# Nanobody mutations at the helix and strand surface of a fasciclin domain

A binder at this site had to accommodate several kinds of chemistry at once. Its helices carried both acidic and basic side chains, while the neighbouring strands and loops mixed nonpolar surface with backbone groups available for hydrogen bonding. The target was a fasciclin domain-containing protein from Streptosporangiaceae, possibly represented by just one domain, and the binder was a 124-residue nanobody. All structures and judgements of binding here came from computation, not from experiment.

Target sequence: MAKEPLVTAISSNPNLTNTVAAISRAQMTDRLNTVKDVTLFAPVNDAFNQRGQISDDRLTEIISYHVAEGRHSPFSLSDAALPTLQGGKLTVKRSGDSYTVNQAKVLCGNIQTANATVYFIDTVLEPR

Starting nanobody: QVQLVESGGGLVQPGGSLRLSCAASGFISSIDIMAWFRQAPGKEREGVSWLFNFNGRTTYVDSVKDRFTISRHNANNTVYLQMNMLKPEDTAIYYCAAYNFGGRRRPDPSNYYWGQGTQVTVSS

Structure prediction before any mutation:
Amino acid sequence: MAKEPLVTAISSNPNLTNTVAAISRAQMTDRLNTVKDVTLFAPVNDAFNQRGQISDDRLTEIISYHVAEGRHSPFSLSDAALPTLQGGKLTVKRSGDSYTVNQAKVLCGNIQTANATVYFIDTVLEPR
Amino acid sequence: QVQLVESGGGLVQPGGSLRLSCAASGFISSIDIMAWFRQAPGKEREGVSWLFNFNGRTTYVDSVKDRFTISRHNANNTVYLQMNMLKPEDTAIYYCAAYNFGGRRRPDPSNYYWGQGTQVTVSS
């Protein structure tokens, strides 16, 4: 996984099939595999099931909101406002041993790929 | 090295139209995202419209859908926001923004480039 680019690396994870499908439907696979030094907050499949369908005209923006600029370890995540590819910011808060990104709980993370760090989240992030 | 300059703002009556322009200069041959954001008095900056060059799609926030149109003129690297049927709620400073996925290698600052903004005021 650490030697593979972002989308290729997560494509083998059975908990992220909806995220990978959304990236493919947005035609973002190649760009996310080539982008330099980002952090992906990847919703697990249940998060997508709870959200329901995202229209094609919003899909690229919403996926871009899940991609924060820079590699963020747990140490750099605490109490931060992270710029995203969408242009808005994500608010990261630490509560004890857990983190939230906006209102989404971070389930696990700090997973390294060739060009990105990945965190799993329980909710699809919505801009605004 | 990328510099964005907005123009076309002004005072307009409700129902009127304005066309904002964003001229980009510097190293811009691989810009992946062009966008318009706005900030009303006392509010956070919010996204308005996006043009994603890597897949050709455009997106709008719901409040401006069907009234605003983002476009790009490749020959002069200018992005436009055509704003029709303007409402008092559209009053804000409008910012042009650009992002390049493969641009800067430094972790800080952000790879988003921002213009200085142009004021749009919708008032009778």

Residues are numbered sequentially along each chain, without an antibody numbering scheme. Each mutant was made from, and compared with, the working design, meaning the best nanobody up to that point.

## CDR2 and CDR1 on the helical face

The CDR2 mutation N55D had a strongly negative predicted effect. Binder Asn55 had hydrogen-bonded to the backbone of target Ala26 and to Thr60, whereas the mutant could not be docked with confidence. Aspartate has nearly the same shape but lacks the amide donor and adds a charge, which probably made it a poor partner for these groups.

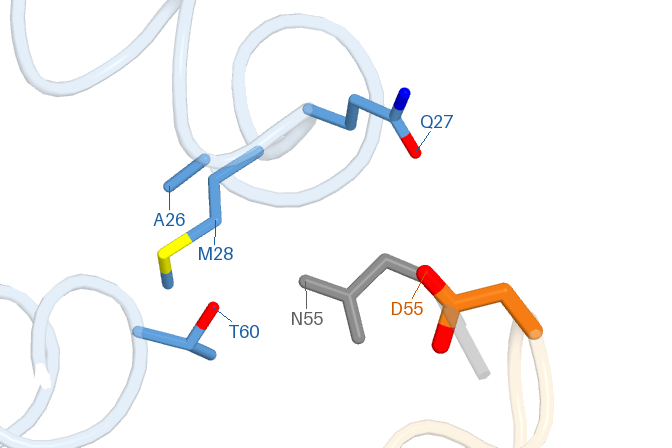
N55D is overlaid on the working design's pose near target Ala26, Gln27, Met28 and Thr60, with the old side chain gray, the new one orange and target residues blue. Each close-up shows one of several predicted models, with close polar atoms joined by dashes; the text goes by what most predictions agree on, which may be fewer bonds.

With F54T and R57K together in CDR2, predicted affinity was far lower. Phe54 had rested against target Met28, Arg31 and Thr60, while Arg57 had hydrogen-bonded to the Arg25 backbone and lain against Ala26. No reliable complex emerged. Threonine offers much less packing surface, and lysine keeps the charge without arginine's broad array of donors, so either change could have been responsible.

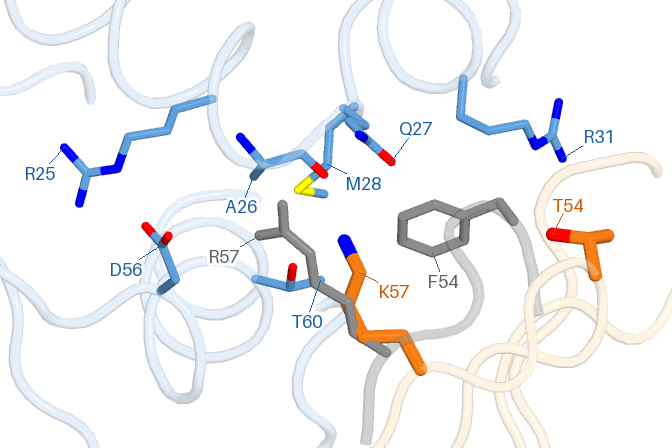
F54T and R57K are overlaid on the earlier pose beside target Arg25, Ala26, Met28, Arg31 and Thr60.

Predicted affinity also fell steeply with D32F in CDR1. Binder Asp32 had formed a salt bridge with target Arg31, and the mutant's placement was uncertain. A phenyl ring can stack on arginine, but here it apparently could not substitute for the charge pair.

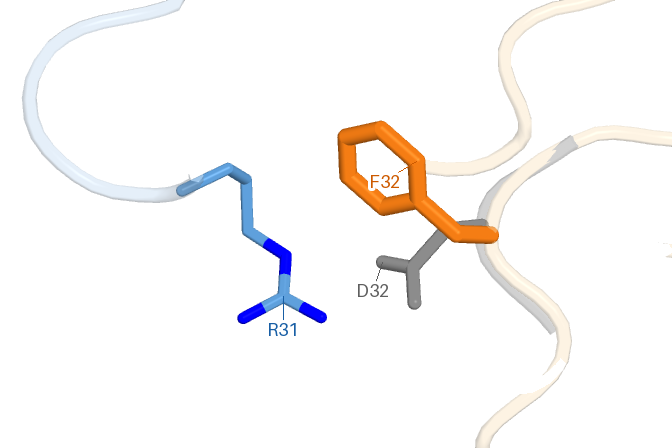
D32F is shown on the earlier pose next to target Arg31.

For R57L, the predicted effect was large and negative, and no convincing pose was found. Leucine might still have covered target Ala26, but its side chain cannot hydrogen-bond to the Arg25 backbone. This single mutation suggested that binder position 57 needed a long, polar side chain.

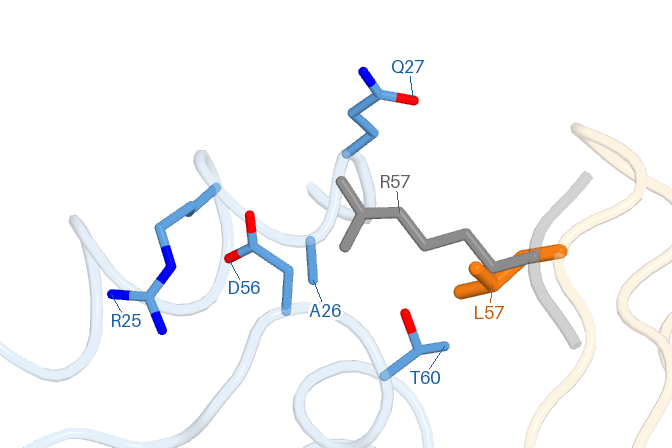
R57L is placed on the earlier pose among target Arg25, Ala26, Gln27, Asp56 and Thr60.

The CDR2 mutant F52L had much lower predicted affinity. Phe52 had lain across target Thr60 and Glu61, and with leucine the binding mode became uncertain. Both residues are hydrophobic, so the size or flat shape of the ring seemed to matter.

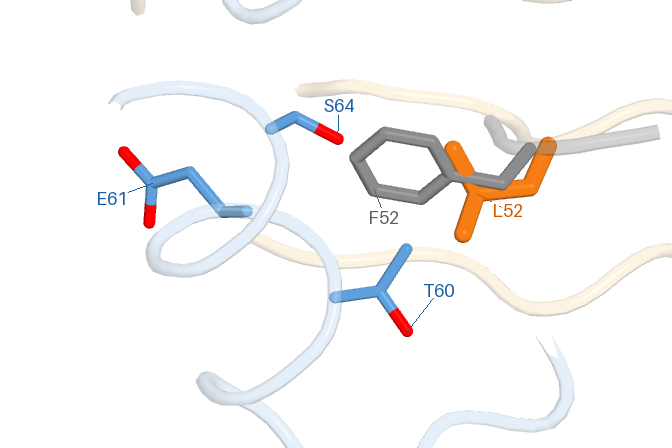
F52L is superposed on the earlier pose at target Thr60, Glu61 and Ser64.

Pairing F52H with N55K gave a sharply negative predicted effect and no dependable pose. Histidine put a smaller, more polar ring where Phe52 had met target Thr60 and Glu61. Lysine was probably too long to reproduce the hydrogen bonds of Asn55 to Ala26 and Thr60. Their separate contributions could not be resolved.

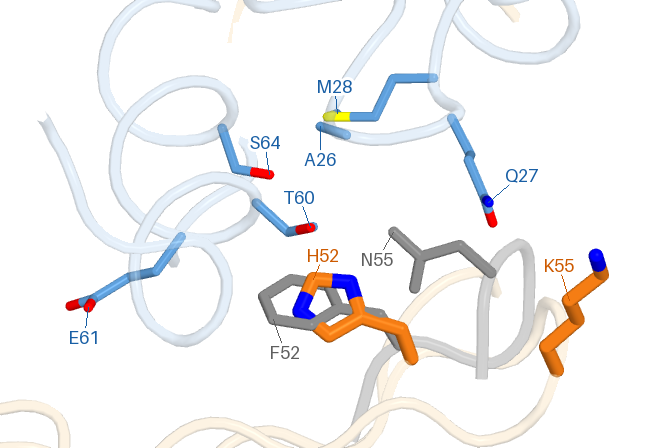
F52H and N55K are drawn on the earlier pose with target Ala26, Thr60, Glu61 and Ser64.

F52R left predicted affinity far lower as well. Arginine could in principle have paired with target Glu61, yet no well-defined complex replaced the packing of Phe52. Together with the leucine result, this pointed to a preference for a broad, nonpolar ring on the helix. The starting nanobody therefore remained the working design.

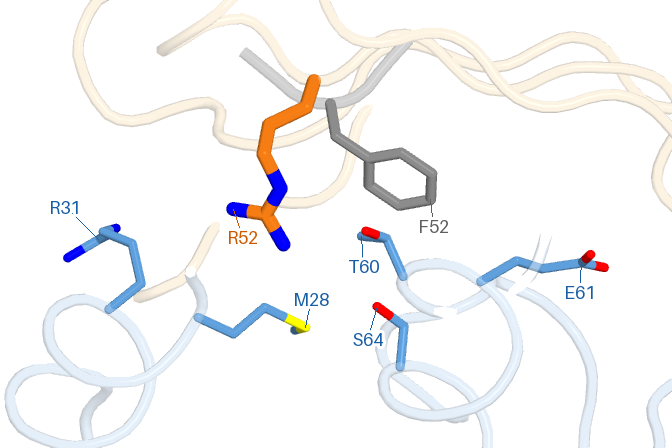
F52R is overlaid on the earlier pose near target Arg31, Thr60, Glu61 and Ser64.

## CDR3 around target Glu69

N111D left predicted affinity essentially unchanged and was not kept. Binder Asn111 had hydrogen-bonded to target Glu69 through its backbone, a contact that needs no particular side chain. Aspartate brought a like charge close to Glu69, with little apparent cost and no benefit.

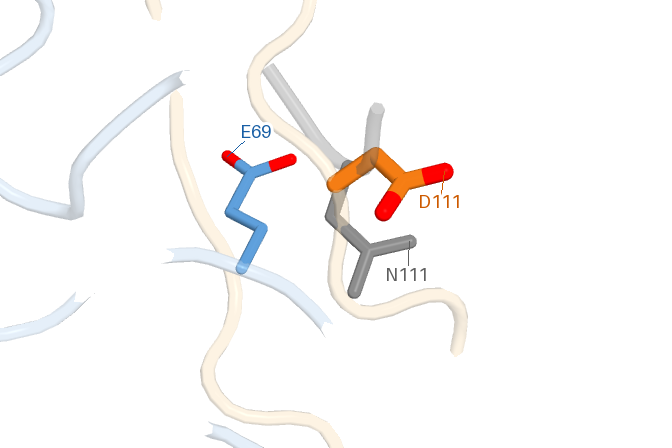
N111D is shown beside target Glu69.

The predicted effect of D108E with Y112S was positive, and both mutations entered the working design. Asp108 had made no consistent target contact, and Glu108 only grazed target Lys36. Tyr112 had covered target Leu85, Gln86 and Gly87 and hydrogen-bonded to the Leu85 backbone; Ser112 instead hydrogen-bonded to Glu69. Elsewhere, binder Phe54 gained packing against Gln27, and Phe101 against Met28. These contacts may have outweighed the lost ring, although neither mutation could be credited alone.

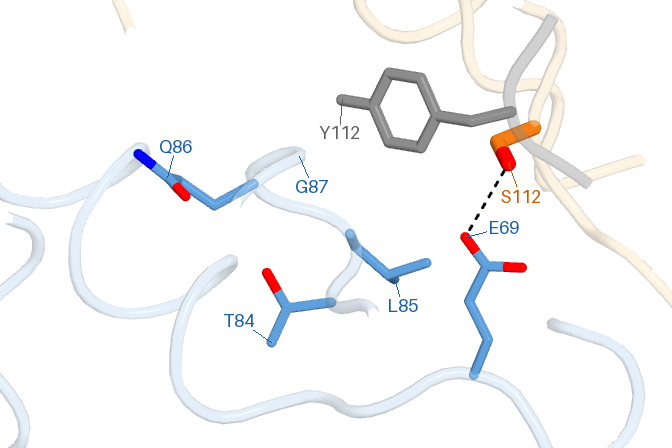
Y112S is shown with target Glu69 and the stretch from Thr84 to Gly87.

Combining N55D in CDR2 with Y99L in CDR3 made predicted affinity much lower, with no trustworthy pose. Asn55 had touched target Gln27 in addition to its hydrogen bonds with Ala26 and Thr60, and Tyr99 had rested on Leu85 and Gly87. Because N55D alone had already been highly unfavorable, this mutant revealed little about leucine at position 99.

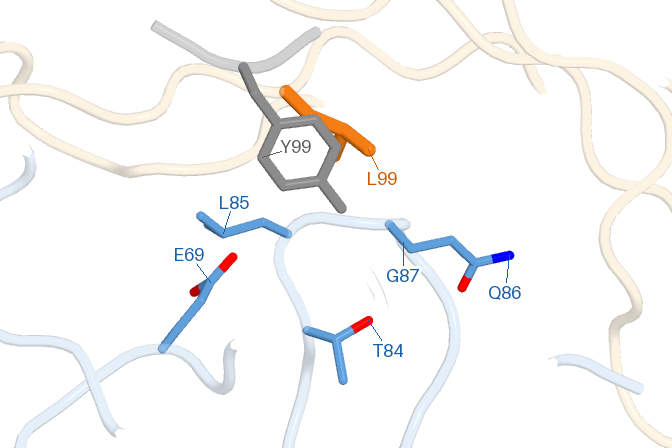
Y99L is shown near target Glu69, Leu85, Gln86 and Gly87.

S110P had a large negative predicted effect. In this working design, binder Ser110 made only glancing contact with target Glu69, so that contact hardly explained why the mutant lacked a credible pose. Proline restricts the backbone and removes its amide hydrogen, and it may have distorted this part of CDR3.

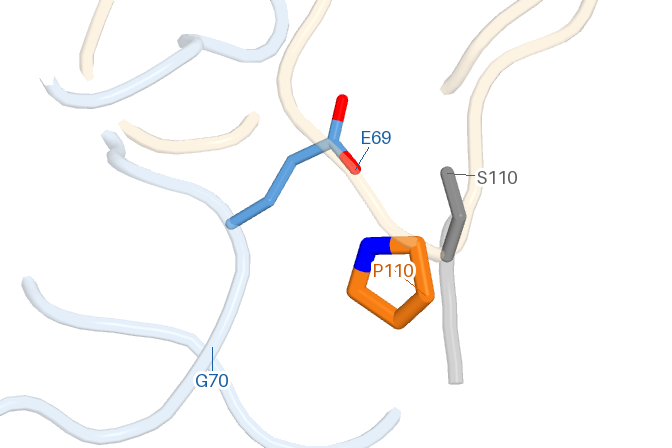
S110P is laid onto the earlier pose beside target Glu69 and Gly70.

## The surface around target Leu85 and Gln86

Predicted affinity was far lower for the CDR1 mutant I33R, which could not be placed reliably. Binder Ile33 had only brushed target Ser64 and Leu85. Such slight contacts did not account for the result, but a long, charged side chain may have crowded the interface or disturbed the nanobody's own packing.

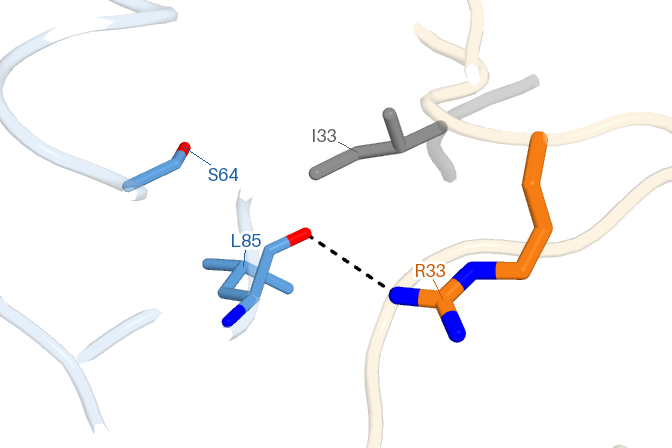
I33R is shown with target Ser64 and Leu85.

The triple mutant W50Y, Y99M and F101L gave a strongly negative predicted effect and an unresolved binding mode. In CDR2, Trp50 had packed against target Glu61 and Gln86 and hydrogen-bonded to the Gln86 backbone. In CDR3, Tyr99 had covered Leu85 and Gly87, and Phe101 had contacted Met28, Arg31, Val35 and Leu85. Each mutation shrank or removed an aromatic ring system, and none could be singled out as the cause.

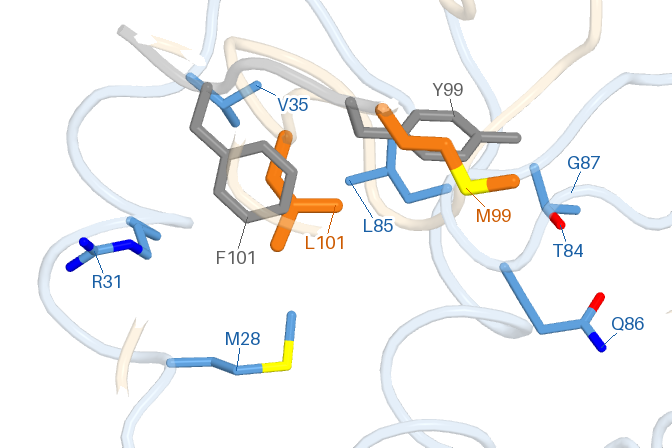
Y99M and F101L are overlaid on the earlier pose near target Met28, Arg31, Val35, Leu85 and Gly87.

With S112W, predicted affinity was higher, and the mutant became the working design. The serine's hydrogen bond to target Glu69 gave way to tryptophan packing along Leu85, Gln86 and Gly87, together with a hydrogen bond to the Thr84 backbone. An indole combines a broad face with an NH donor, which plausibly suited this stretch of exposed main chain. The gain came even though binder Phe54 and Asn55 lost contact with Gln27, and Arg57 lost its bond to the Arg25 backbone.

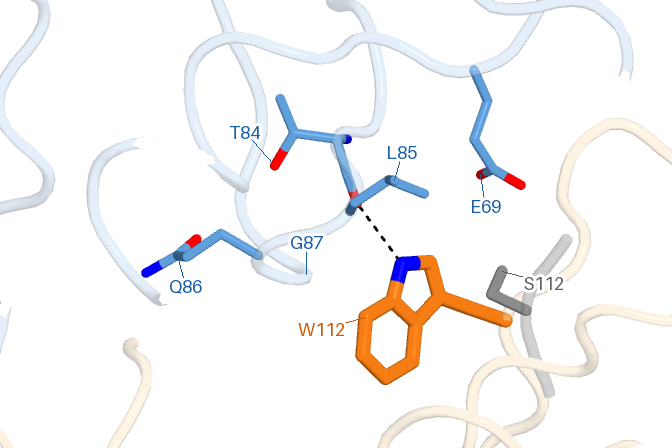
S112W is shown with target Glu69, Thr84, Leu85, Gln86 and Gly87.

Y99N, N100V and P107G, introduced together in CDR3, had a positive predicted effect and were all carried forward. Tyr99 had been packing against target Glu69 and Leu85, whereas Asn99 hydrogen-bonded to Glu69, a natural pairing of amide and carboxylate. Positions 100 and 107 made no lasting target contact before or after, though they could have altered the loop's shape. Binder Arg57 also recovered its bond to the Arg25 backbone and settled against Ala26 and Gln27. The improvement could be assigned only to the set.

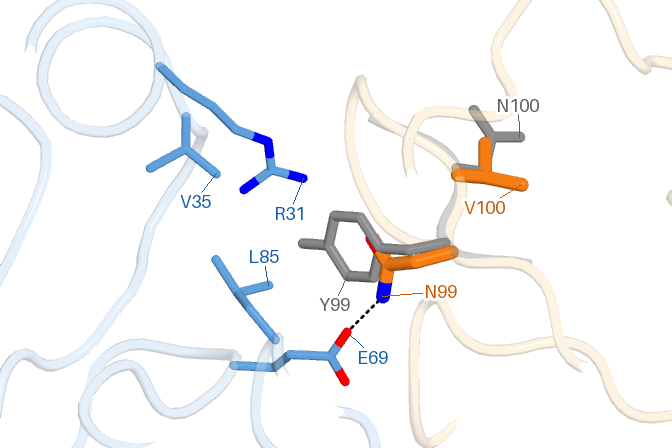
Y99N and N100V are shown near target Arg31, Val35, Glu69 and Leu85.

The predicted effect of F101G was roughly neutral, so phenylalanine stayed. Binder Phe101 had lain against target Arg31, Thr34 and Val35, while glycine scarcely reached Arg31. Despite its visible packing, the ring apparently contributed little in this background.

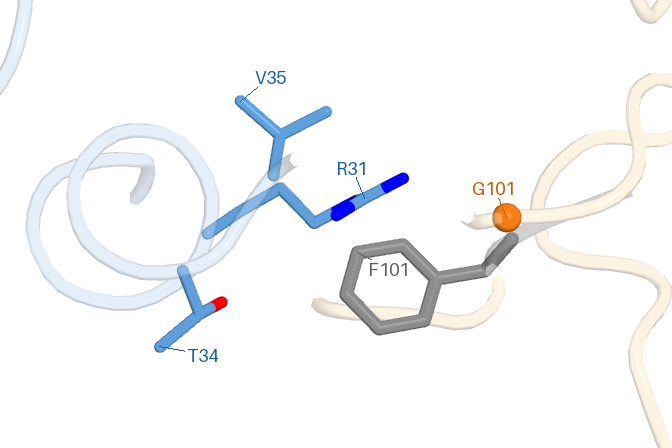
F101G is shown beside target Arg31, Thr34 and Val35.

W50K lowered predicted affinity and was set aside. Lysine retained a hydrogen bond to the target Gln86 backbone and formed a salt bridge with Glu61, but the indole's packing on those residues disappeared and the nanobody shifted. Binder Asp32 and Phe54 moved onto Leu85, and Ile33 onto Gln86, while Phe37 left Gly87 and Arg57 left Arg25 and Ala26. The new charge pair seemingly did not compensate for a ring that had helped seat the whole binder.

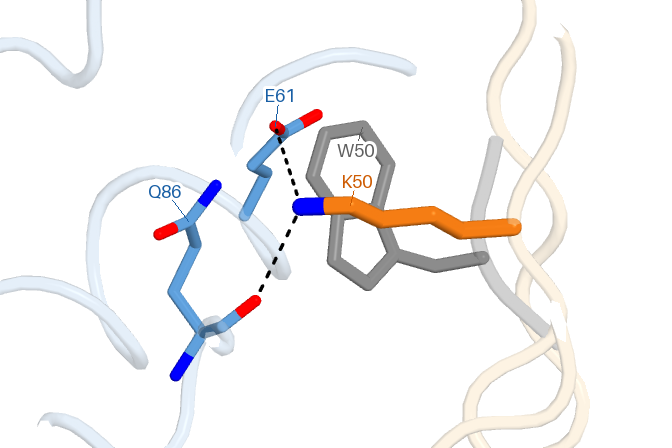
W50K is shown with target Glu61 and Gln86.

For W112V, predicted affinity was much lower and no confident complex was obtained. Valine could neither hydrogen-bond to the target Thr84 backbone through its side chain nor cover Leu85 to Gly87 as tryptophan had. Small size alone was an unlikely explanation, since serine had been accommodated in an earlier design. Tyrosine, serine and tryptophan had each formed a hydrogen bond here, suggesting that this ability mattered.

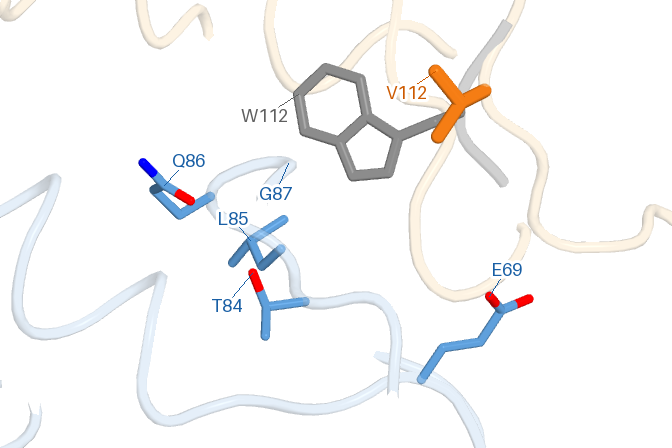
W112V is shown with target Glu69 and Thr84 through Gly87.

## The complete interface

The best design carried Y99N, N100V, P107G, D108E and Y112W, all in CDR3. Its predicted affinity was far higher than that of the starting nanobody, and its interface was modelled with confidence.

Final nanobody: QVQLVESGGGLVQPGGSLRLSCAASGFISSIDIMAWFRQAPGKEREGVSWLFNFNGRTTYVDSVKDRFTISRHNANNTVYLQMNMLKPEDTAIYYCAANVFGGRRRGEPSNWYWGQGTQVTVSS

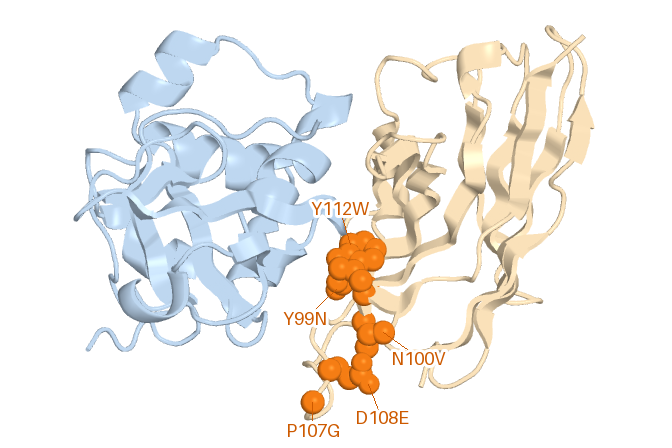
The whole final complex is shown with the target pale blue, the binder pale orange and the side chains that differ from the start as orange spheres.

## What the target wants from a binder

On the helical face, the predictions favored the original chemistry. Binder position 32 suited a carboxylate facing target Arg31, position 52 a phenyl ring over Thr60 and Glu61, and position 55 a neutral amide between Ala26 and Thr60. Arginine at 57 reached the Arg25 and Asp56 backbones, and tryptophan at 50 spanned Glu61 and Gln86. Phe54 also packed on this face, but was never varied alone. Framework Glu44, Asp62 and Lys65 formed untested salt bridges with target Arg128, Arg58 and Asp57, respectively.

Along target Thr84 to Gly87, the predictions favored tryptophan at binder position 112, providing both coverage and a hydrogen bond. Target Glu69 was met by neutral donors from Asn99, Ser110 and the Asn111 backbone, although the value of Asn99 was not isolated. Positions 101 and 111 each tolerated a single substitution.

The predictions argued against replacing the rings at 50 and 52 with charged side chains, even beside an acidic target residue. They also disfavored leucine at 52, aspartate at 55, and purely nonpolar side chains at 32, 57 and 112. Arginine at 33 and proline at 110 were best avoided too, although the residues they replaced had hardly touched the target.